# Mutating a nanobody against ribosomal protein uL22

The target is large ribosomal subunit protein uL22 from Parafrankia sp.: MADDLVDGLTRAGLPGAKATARYVHTSPTKARRVVDLVRGRSASEALDILRFAPQAASTDVYKVVASAVANAENNHNLDPATLWIGAAYVDEGPTLKRIRPRAQGRAYRIRKRTSHITVVVESREPVSTGAGARTTRRAR

The starting nanobody, numbered sequentially along its chain: DVQLQASGGGSVQAGGSLRLSCVASQNISGMHFVGWYRQVPGSQRERVALIFVEFITYAGSVEGRFTISRDNAKNSIYLQMNNLKPEDSAVYYCRAFRRDDYWGQGTQVTVSS

The predicted pose of the binder on its target:
Amino acid sequence: MADDLVDGLTRAGLPGAKATARYVHTSPTKARRVVDLVRGRSASEALDILRFAPQAASTDVYKVVASAVANAENNHNLDPATLWIGAAYVDEGPTLKRIRPRAQGRAYRIRKRTSHITVVVESREPVSTGAGARTTRRAR
Amino acid sequence: DVQLQASGGGSVQAGGSLRLSCVASQNISGMHFVGWYRQVPGSQRERVALIFVEFITYAGSVEGRFTISRDNAKNSIYLQMNNLKPEDSAVYYCRAFRRDDYWGQGTQVTVSS
């Protein structure tokens, strides 16, 4: 299994963090469609997209993005305002089987697929290299 | 544009408490995160507490003593500071962020031994 982070760096060589939600009650196909909406975007833009997206899985992906940002901030002191989604993917989880009686003499099985959702964020802070860190627009 | 006004600072003896308030000029319910930072002269501004989505984080030096909260109906962010120590003395700044980065002007907290 290839690591998304090595020594606190993403595959792009940037400081980052990740989060994974396991056993999410949504199918991998549905989760992937939502993850595709935000891969490669800033964390800020991703959260906006997911907050208003109509898909049920968007709530789950929103939480994973938020958790990845929180990990970056809490564990690596990265400023959430500088984070971008460097990787995002869905692994197939186990299929949950359930027996649901409906009428006397009948029972049937319900299969519910689950997903493991991973988001990797990375800091693309235009860290001050001298004069370049100042914003070109300021309130004032 | 959102303007943040911080207040509630002051002088207190060690072991005391203060409650900081930060009032925004506009609705802050849409902000991705809100938080409190502090700065001692000659040092970089450091995170004290942050509300990010459903997560609340604290600097290790204040965990268990400080509590951040927000009241979206009042467009306000609060920091309850208990069991204050001299090393908590600093200017405290509130912050709100979605796409633009908004900072309050700061409020001085001074804790004497």
């Amino acid at each position: 299994m290839a690591d998304d982070l090595v020594d606190g760096l993403t595959r792009a060589g940037l400081p980052g963090a990740k989060a994974t939600a396991r056993y999410v009650h949504t199918s991998p196909t549905k989760a992937r469609r939502v993850v595709d909406l935000v891969r490669g975007r800033s964390a800020s833009e991703a959260l906006d997209i997911l907050r208003f997206a109509p898909q049920a899985a968007s709530t789950d992906v929103y939480k994973v993005v938020a958790s990845a940002v929180a990990n970056a901030e809490n564990n690596h002191n990265l400023d959430p305002a500088t984070l971008w989604i460097g990787a995002a993917y869905v692994d197939e989880g186990p299929t949950l089987k359930r027996i649901r009686p409906r009428a006397q003499g009948r029972a049937y099985r319900i299969r519910k697929r689950t997903s493991h959702i991973t988001v990797v964020v990375e800091s693309r802070e235009p860290v001050s290299t001298g004069a370049g860190a100042r914003t070109t627009r300021r309130a004032r | 544009d959102v303007q943040l006004q911080a207040s509630g600072g002051g002088s207190v003896q060690a072991g005391g408490s203060l409650r900081l308030s930060c009032v925004a000029s506009q609705n802050i319910s849409g902000m991705h995160f809100v938080g409190w930072y502090r700065q001692v002269p000659g040092s970089q501004r450091e995170r004290v507490a942050l509300i990010f989505v459903e997560f609340i984080t604290y600097a290790g030096s204040v965990e268990g003593r400080f509590t951040i909260s927000r009241d979206n109906a009042k467009n306000s962010i609060y920091l309850q500071m208990n069991n204050l120590k001299p090393e908590d003395s600093a200017v405290y700044y509130c912050r709100a962020f979605r796409r633009d980065d908004y900072w309050g002007q700061g409020t001085q907290v001074t804790v004497s031994s």

All structures and binding outcomes here are computer predictions rather than measurements.

## Candidate 1: Arg99→Phe

Arg99, in the binder's CDR3, only grazes the target's Ser44. Once it becomes Phe, the predicted interaction is undermined, so the starting sequence remains the template, the best design so far on which each candidate is built. The ring lies against the target's Ser44, Glu45 and Asp48. This patch is polar and acidic, and probably suits a positive charge better than a hydrophobic ring.

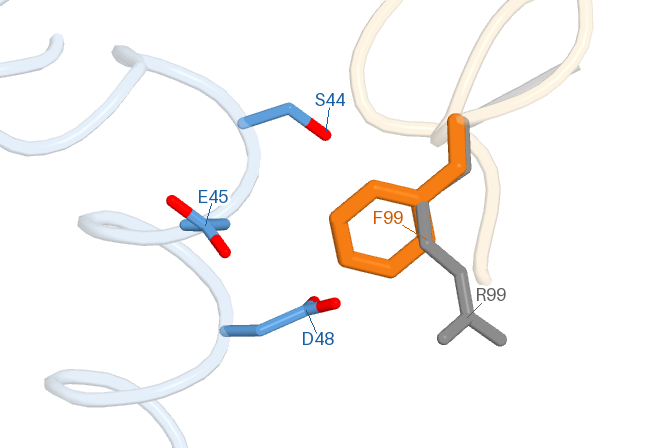
Arg99→Phe beside the target's Ser44, Glu45 and Asp48, with the old side chain gray, the new one orange and target residues blue. In every panel, a dashed line is a polar contact in that particular model; the text goes by what most predictions agree on, which may be fewer bonds.

## Candidate 2: Val53→Ile

The binder's Val53, in CDR2, rests against the target's Tyr62 and Ala66. In a word, the prediction for Ile is better, and this candidate becomes the template. Ile53 keeps those contacts and also reaches the target's Leu47. Its extra carbon plausibly fills more of the hydrophobic surface between the helices while preserving valine's branched shape.

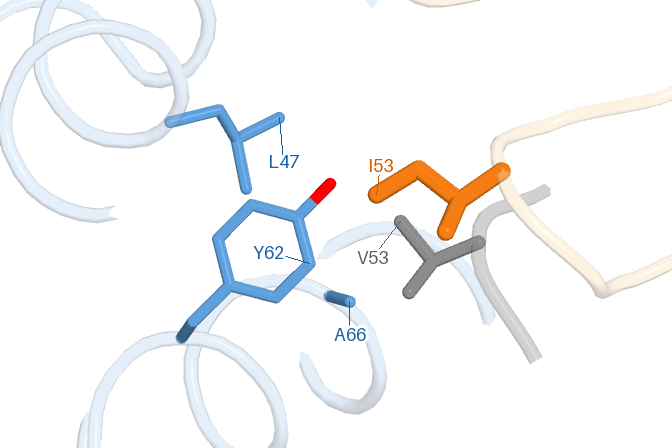
Val53→Ile with the target's Leu47, Tyr62 and Ala66.

## Candidate 3: Leu50→Ile and Arg99→Phe

Leu50, in CDR2, leans on the target's Glu73, and in this template Arg99 forms a salt bridge with the target's Asp48. Carrying both mutations, the binder is impaired in predicted binding, and neither is kept.

Ile50 still meets Glu73, while Phe99 trades the salt bridge for contact with Ser44, Glu45 and Asp48. The binder settles differently, losing the hydrogen bond from its Gly30 backbone to the target's Arg51 and rearranging its contacts at Ser44. Phe99 could account for the decline, which leaves the effect of Ile50 unknown.

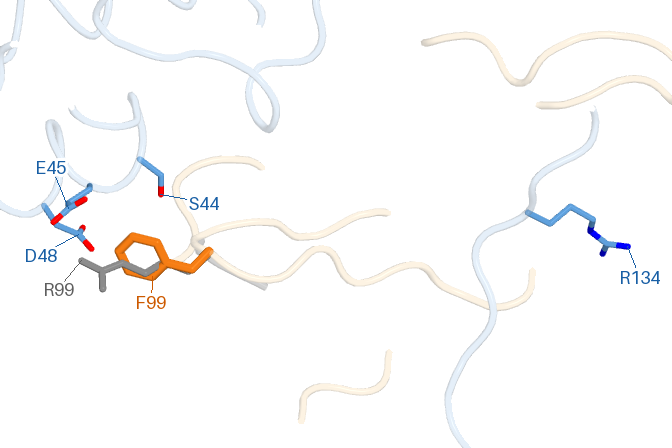
Arg99→Phe with the target's Ser44, Glu45, Asp48 and Arg134.

## Candidate 4: Gly30→Asp and Phe52→Ile

Gly30, in CDR1, hydrogen-bonds through its backbone to the target's Arg51. Phe52, in CDR2, covers the target's Leu47, Ala66, Val69 and Ala70. With both replaced, the modelled interaction is strengthened, and the pair enters the template.

Asp30 forms a salt bridge with Arg51. Ile52 keeps Val69 and Ala70, leaves Leu47 and Ala66, and picks up Glu73. Charge pairing and a closer fit along the helix are both plausible benefits, but their contributions cannot be separated.

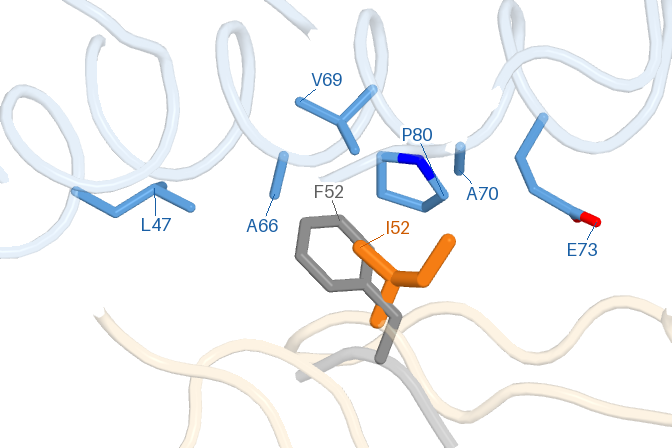
Phe52→Ile with the target's Leu47, Ala66, Val69, Ala70, Glu73 and Pro80.

## Candidate 5: Arg98→Tyr

Arg98, in CDR3, makes a salt bridge with the target's Asp48. The one-word verdict on Tyr is worse for predicted binding, so the template keeps Arg. Tyr98 lies against Asp48 and hydrogen-bonds to it, and its backbone bonds to the target's Ser44. The binder moves, and its His32 gains a hydrogen bond to Ser44. These neutral bonds apparently do not make up for the lost charge pair.

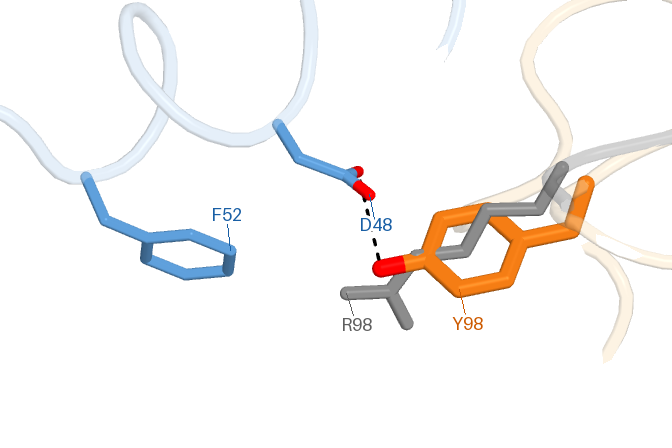
Arg98→Tyr with the target's Asp48 and Phe52.

## Candidate 6: Ile52→Arg and Tyr102→Ile

The binder's Ile52 sits against the target's Val69, Ala70 and Glu73, whereas Tyr102, in CDR3, has no consistent contact with the target. With these mutations, the binder is severely impaired in predicted binding, and the template stands.

The complex cannot be placed reliably, so there are no new contacts to interpret. A long, charged side chain may fit poorly on the largely hydrophobic surface facing position 52, though losing Tyr102 could also disturb CDR3.

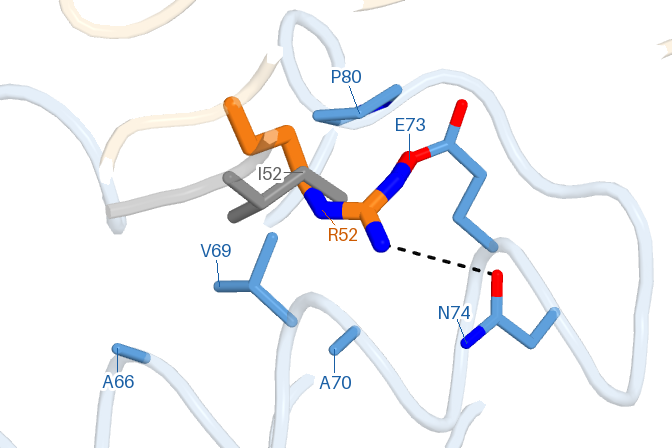
Ile52→Arg with the target's Ala66, Val69, Ala70, Glu73, Asn74 and Pro80.

## Candidate 7: Phe97→His and Arg99→Phe

In CDR3, Phe97 contacts the target's Ser44 and Ala81, and Arg99 now only brushes Ser44 and Asp48. After both mutations, the predicted interaction is preserved at about the template's level, and neither is carried forward.

His97 keeps Ala81 and hydrogen-bonds to Ser44, while Phe99 again lies across Ser44, Glu45 and Asp48. Since Phe99 was unfavorable earlier, His97 may be offsetting its cost, but His97 is not tested alone.

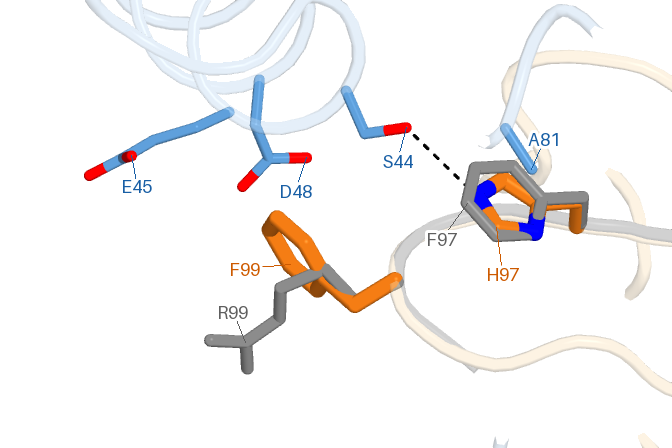
Phe97→His and Arg99→Phe with the target's Ser44, Glu45, Asp48 and Ala81.

## Candidate 8: Ile52→Leu and Arg98→Tyr

The binder's Ile52 touches the target's Val69, Ala70 and Glu73, and Arg98 pairs with the target's Asp48. Summed up briefly, the prediction for this pair is much worse, and the template is unchanged.

Tyr98 makes the same contacts as in candidate 5, and the binder's His32 again gains a bond to Ser44. Leu52 keeps Val69 but exchanges Ala70 and Glu73 for Ala66 and Pro80. The decline exceeds that of Tyr98 alone, suggesting that shape matters at position 52: Leu has the volume of Ile but branches farther from the backbone.

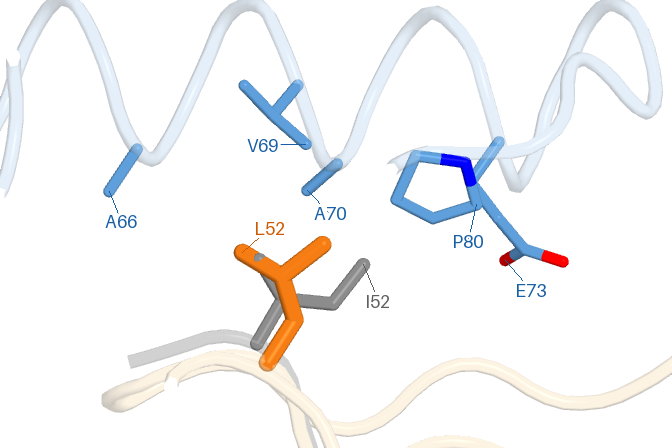
Ile52→Leu with the target's Ala66, Val69, Ala70, Glu73 and Pro80.

## Candidate 9: His32→Thr and Ile53→Phe

His32, in CDR1, nestles among the target's Ser44, Leu47 and Asp48, hydrogen-bonding to Asp48 and the Ser44 backbone. Ile53 meets the target's Leu47, Tyr62 and Ala66. Bearing Thr and Phe instead, the binder is greatly impaired in modelled binding, and both are dropped.

Thr32 touches and bonds to Ser44 only, and Phe53 keeps Tyr62 and Ala66 but loses Leu47. The binder's Ile52 also loses Glu73, and its Phe97 loses Ser44. Thr may be too short and Phe too bulky, and either could dominate.

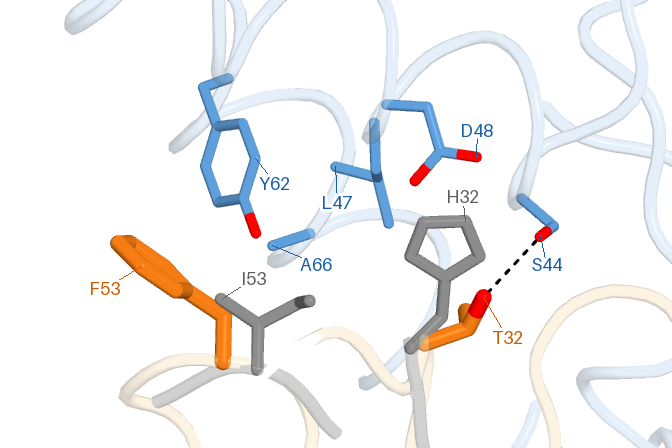
His32→Thr and Ile53→Phe with the target's Ser44, Leu47, Asp48, Tyr62 and Ala66.

## Candidate 10: Arg99→Phe

The binder's Arg99, lightly touching the target's Ser44 and Asp48, is mutated alone on the current template. Once Phe is in place, the computed interaction is undermined, and Arg stays. The ring covers Ser44, Glu45 and Asp48 as before. Even a loosely placed arginine probably benefits from the nearby negative charge, and this result supports the idea that His97 compensated in candidate 7.

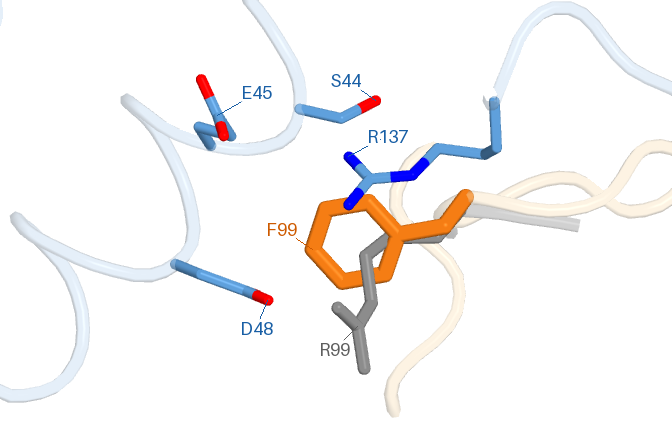
Arg99→Phe with the target's Ser44, Glu45, Asp48 and Arg137.

## Candidate 11: Asp100→Tyr

Asp100, in CDR3, makes only glancing contact with Arg137 in a target loop. In a word, Tyr is predicted to be neutral, and it is not adopted. Tyr100 finds no lasting partner, consistent with a peripheral position. The binder also shifts and loses the salt bridge from its Asp30 to the target's Arg51 without evident cost, so that bridge may contribute little.

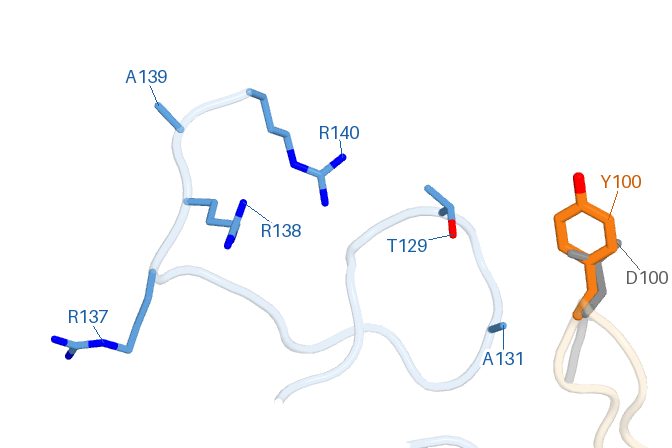
Asp100→Tyr with the target's Thr129, Ala131, Arg137, Arg138, Ala139 and Arg140.

## Candidate 12: Phe55→His and Phe97→His

Phe55, in CDR2, lies over the target's Ala66, Ser67 and Ala70, and Phe97 contacts the target's Ser44 and Ala81. Carrying histidine at both sites, the binder is improved in predicted binding and becomes the template.

His55 retains the old contacts and adds a hydrogen bond to Ser67. His97 keeps Ala81 and bonds to Ser44, and the binder's Arg99 settles against Ser44. Each imidazole seems to preserve a flat contact surface while satisfying a neighboring serine, though neither can be credited individually.

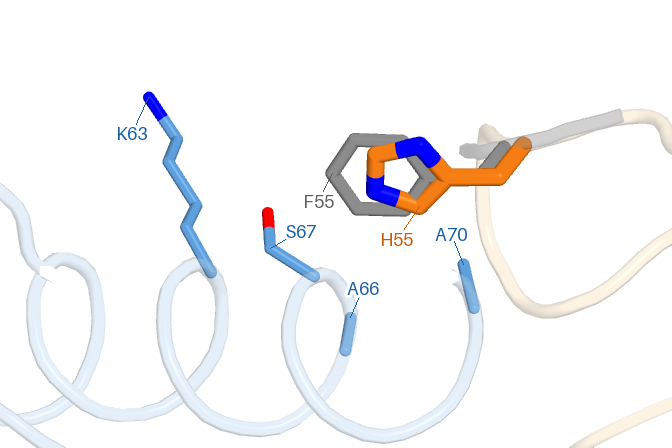
Phe55→His with the target's Lys63, Ala66, Ser67 and Ala70.

## Candidate 13: Asp101→Thr

Asp101, in CDR3, just skims the target's Arg137. With Thr substituted, the expected interaction is essentially preserved, and the template keeps Asp. Thr101 makes an equally faint contact with the target's Ala81. Neither side chain engages much, which probably explains why removing the charge matters so little.

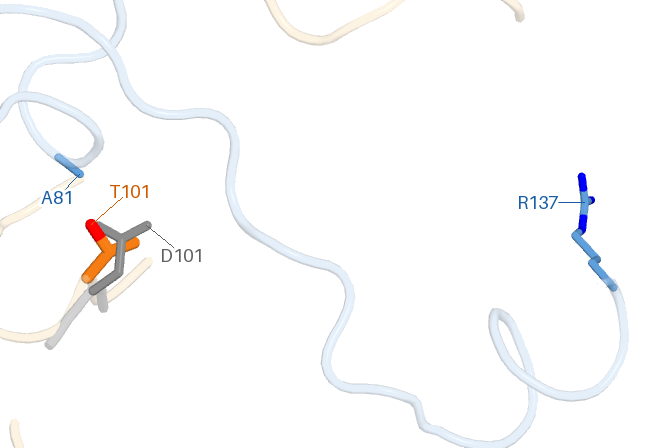
Asp101→Thr with the target's Ala81 and Arg137.

## Candidate 14: Ile52→Phe and Thr57→Gly

In CDR2, Ile52 contacts the target's Val69, Ala70 and Glu73, while Thr57 hydrogen-bonds to Glu73 and rests against Asn74. Put in one word, the prediction is worse, so the template holds.

Phe52 returns to Leu47, Ala66, Val69 and Ala70, and Gly57 scarcely reaches Glu73 or Asn74. The binder's Ile53 gains Leu47, but His55 loses Ala66 and its bond to Ser67, and Asp30 loses its bridge to Arg51. The missing threonine hydroxyl and the larger ring, which may displace His55, are both possible causes.

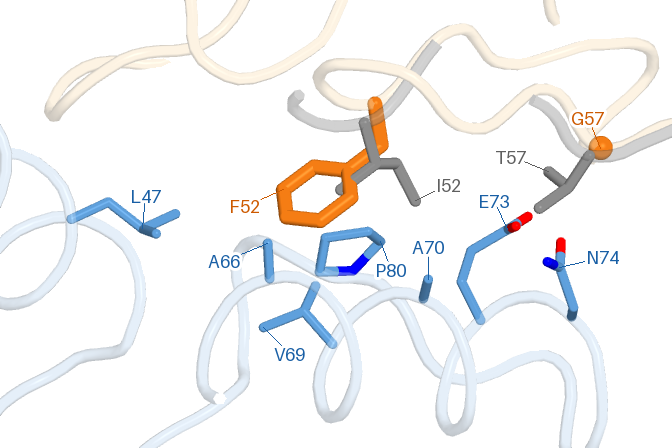
Ile52→Phe and Thr57→Gly with the target's Leu47, Ala66, Val69, Ala70, Glu73, Asn74 and Pro80.

## Candidate 15: Tyr58→Phe

Tyr58, in CDR2, has only marginal contact with the target's Asn74. Carrying Phe, the binder is about unchanged in predicted binding, and the mutation is not retained. Phe58 is just as marginal, so the hydroxyl appears dispensable. The bridge from the binder's Asp30 to the target's Arg51 again disappears at no clear cost, a distant change the local contacts do not explain.

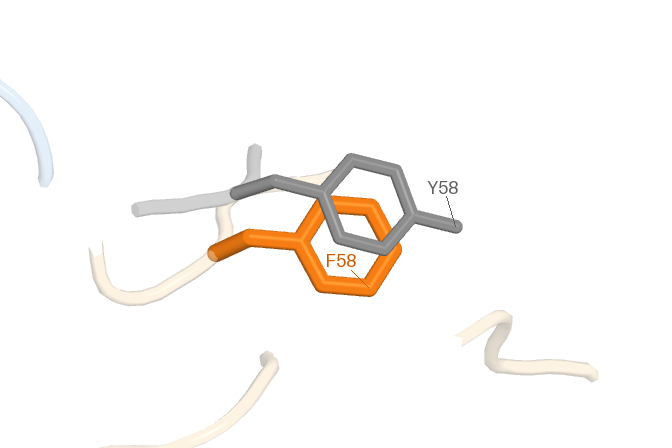
Tyr58→Phe, with no target residue near enough to be drawn.

## Candidate 16: Ile52→Val and Tyr58→Phe

The binder's Ile52 spans the target's Val69, Ala70 and Glu73, and Tyr58 lies at the edge of Asn74. Once both are mutated, the modelled interaction is undermined, and the template is kept.

Val52 reaches only Val69, Phe58 remains peripheral, and the binder's His55 loses its hydrogen bond to the target's Ser67. Because Phe58 alone is neutral, Val52 is the likely cause. It branches like Ile but seems too short to span this stretch of helix.

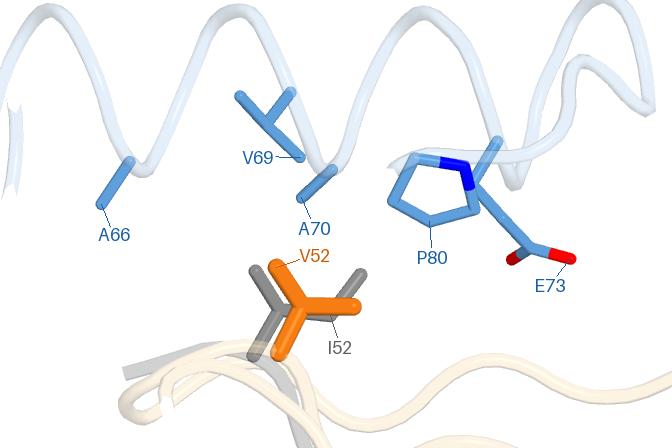
Ile52→Val with the target's Ala66, Val69, Ala70, Glu73 and Pro80.

## The resulting design

Candidate 12 is the best overall, combining Gly30→Asp, Phe52→Ile, Val53→Ile, Phe55→His and Phe97→His. Its interface is confidently modelled, and its predicted binding is far better than that of the starting nanobody.

Its sequence: DVQLQASGGGSVQAGGSLRLSCVASQNISDMHFVGWYRQVPGSQRERVALIIIEHITYAGSVEGRFTISRDNAKNSIYLQMNNLKPEDSAVYYCRAHRRDDYWGQGTQVTVSS

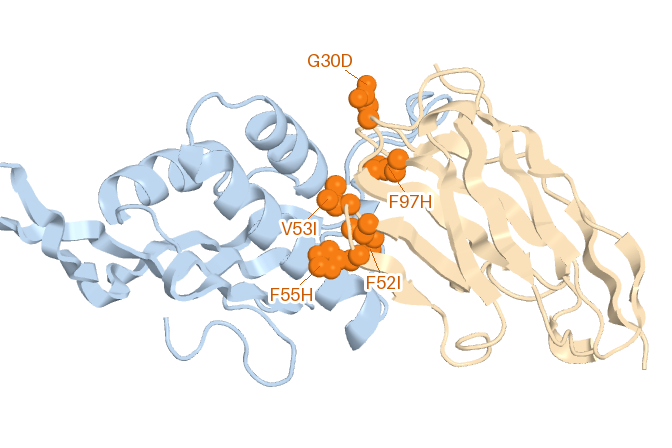
The final complex, with the target pale blue, the binder pale orange and the side chains that differ from the start as orange spheres.

## What this target wants

Along the target helix running from Tyr62 to Asn74, the predictions favor closely fitted branched side chains in CDR2. Ile53 meets Tyr62 and Ala66, and is the only gain shown by a single mutation. Ile52 covers Val69, Ala70 and Glu73. Candidates replacing it with Arg, Leu, Phe or Val all fare worse, although each carries a second mutation.

Around the target's Ser44, Glu45 and Asp48, the predictions favor positive charge and hydrogen bonding, supplied by the binder's Arg98, Arg99 and His32. Histidines at binder positions 55 and 97 are favored as a pair, each bonding to a target serine.

The final model also holds the target's Glu73 with the binder's Thr57, Leu50 and framework Arg47, pairs the target's Asp79 with Arg95, and sets Phe33 against the target's Pro80 and Ala81. Of these, Arg47, Arg95 and Phe33 are never varied, so their importance is untested. The bridge from the binder's Asp30 to the target's Arg51 appears optional, and the mutations tried at binder positions 58, 100 and 101 make little difference.

The predictions argue against exchanging Arg98 or Arg99 for an aromatic residue, even when the ring touches more of the target. Less certainly, they discourage shortening His32 or Thr57, or enlarging Ile53 to Phe.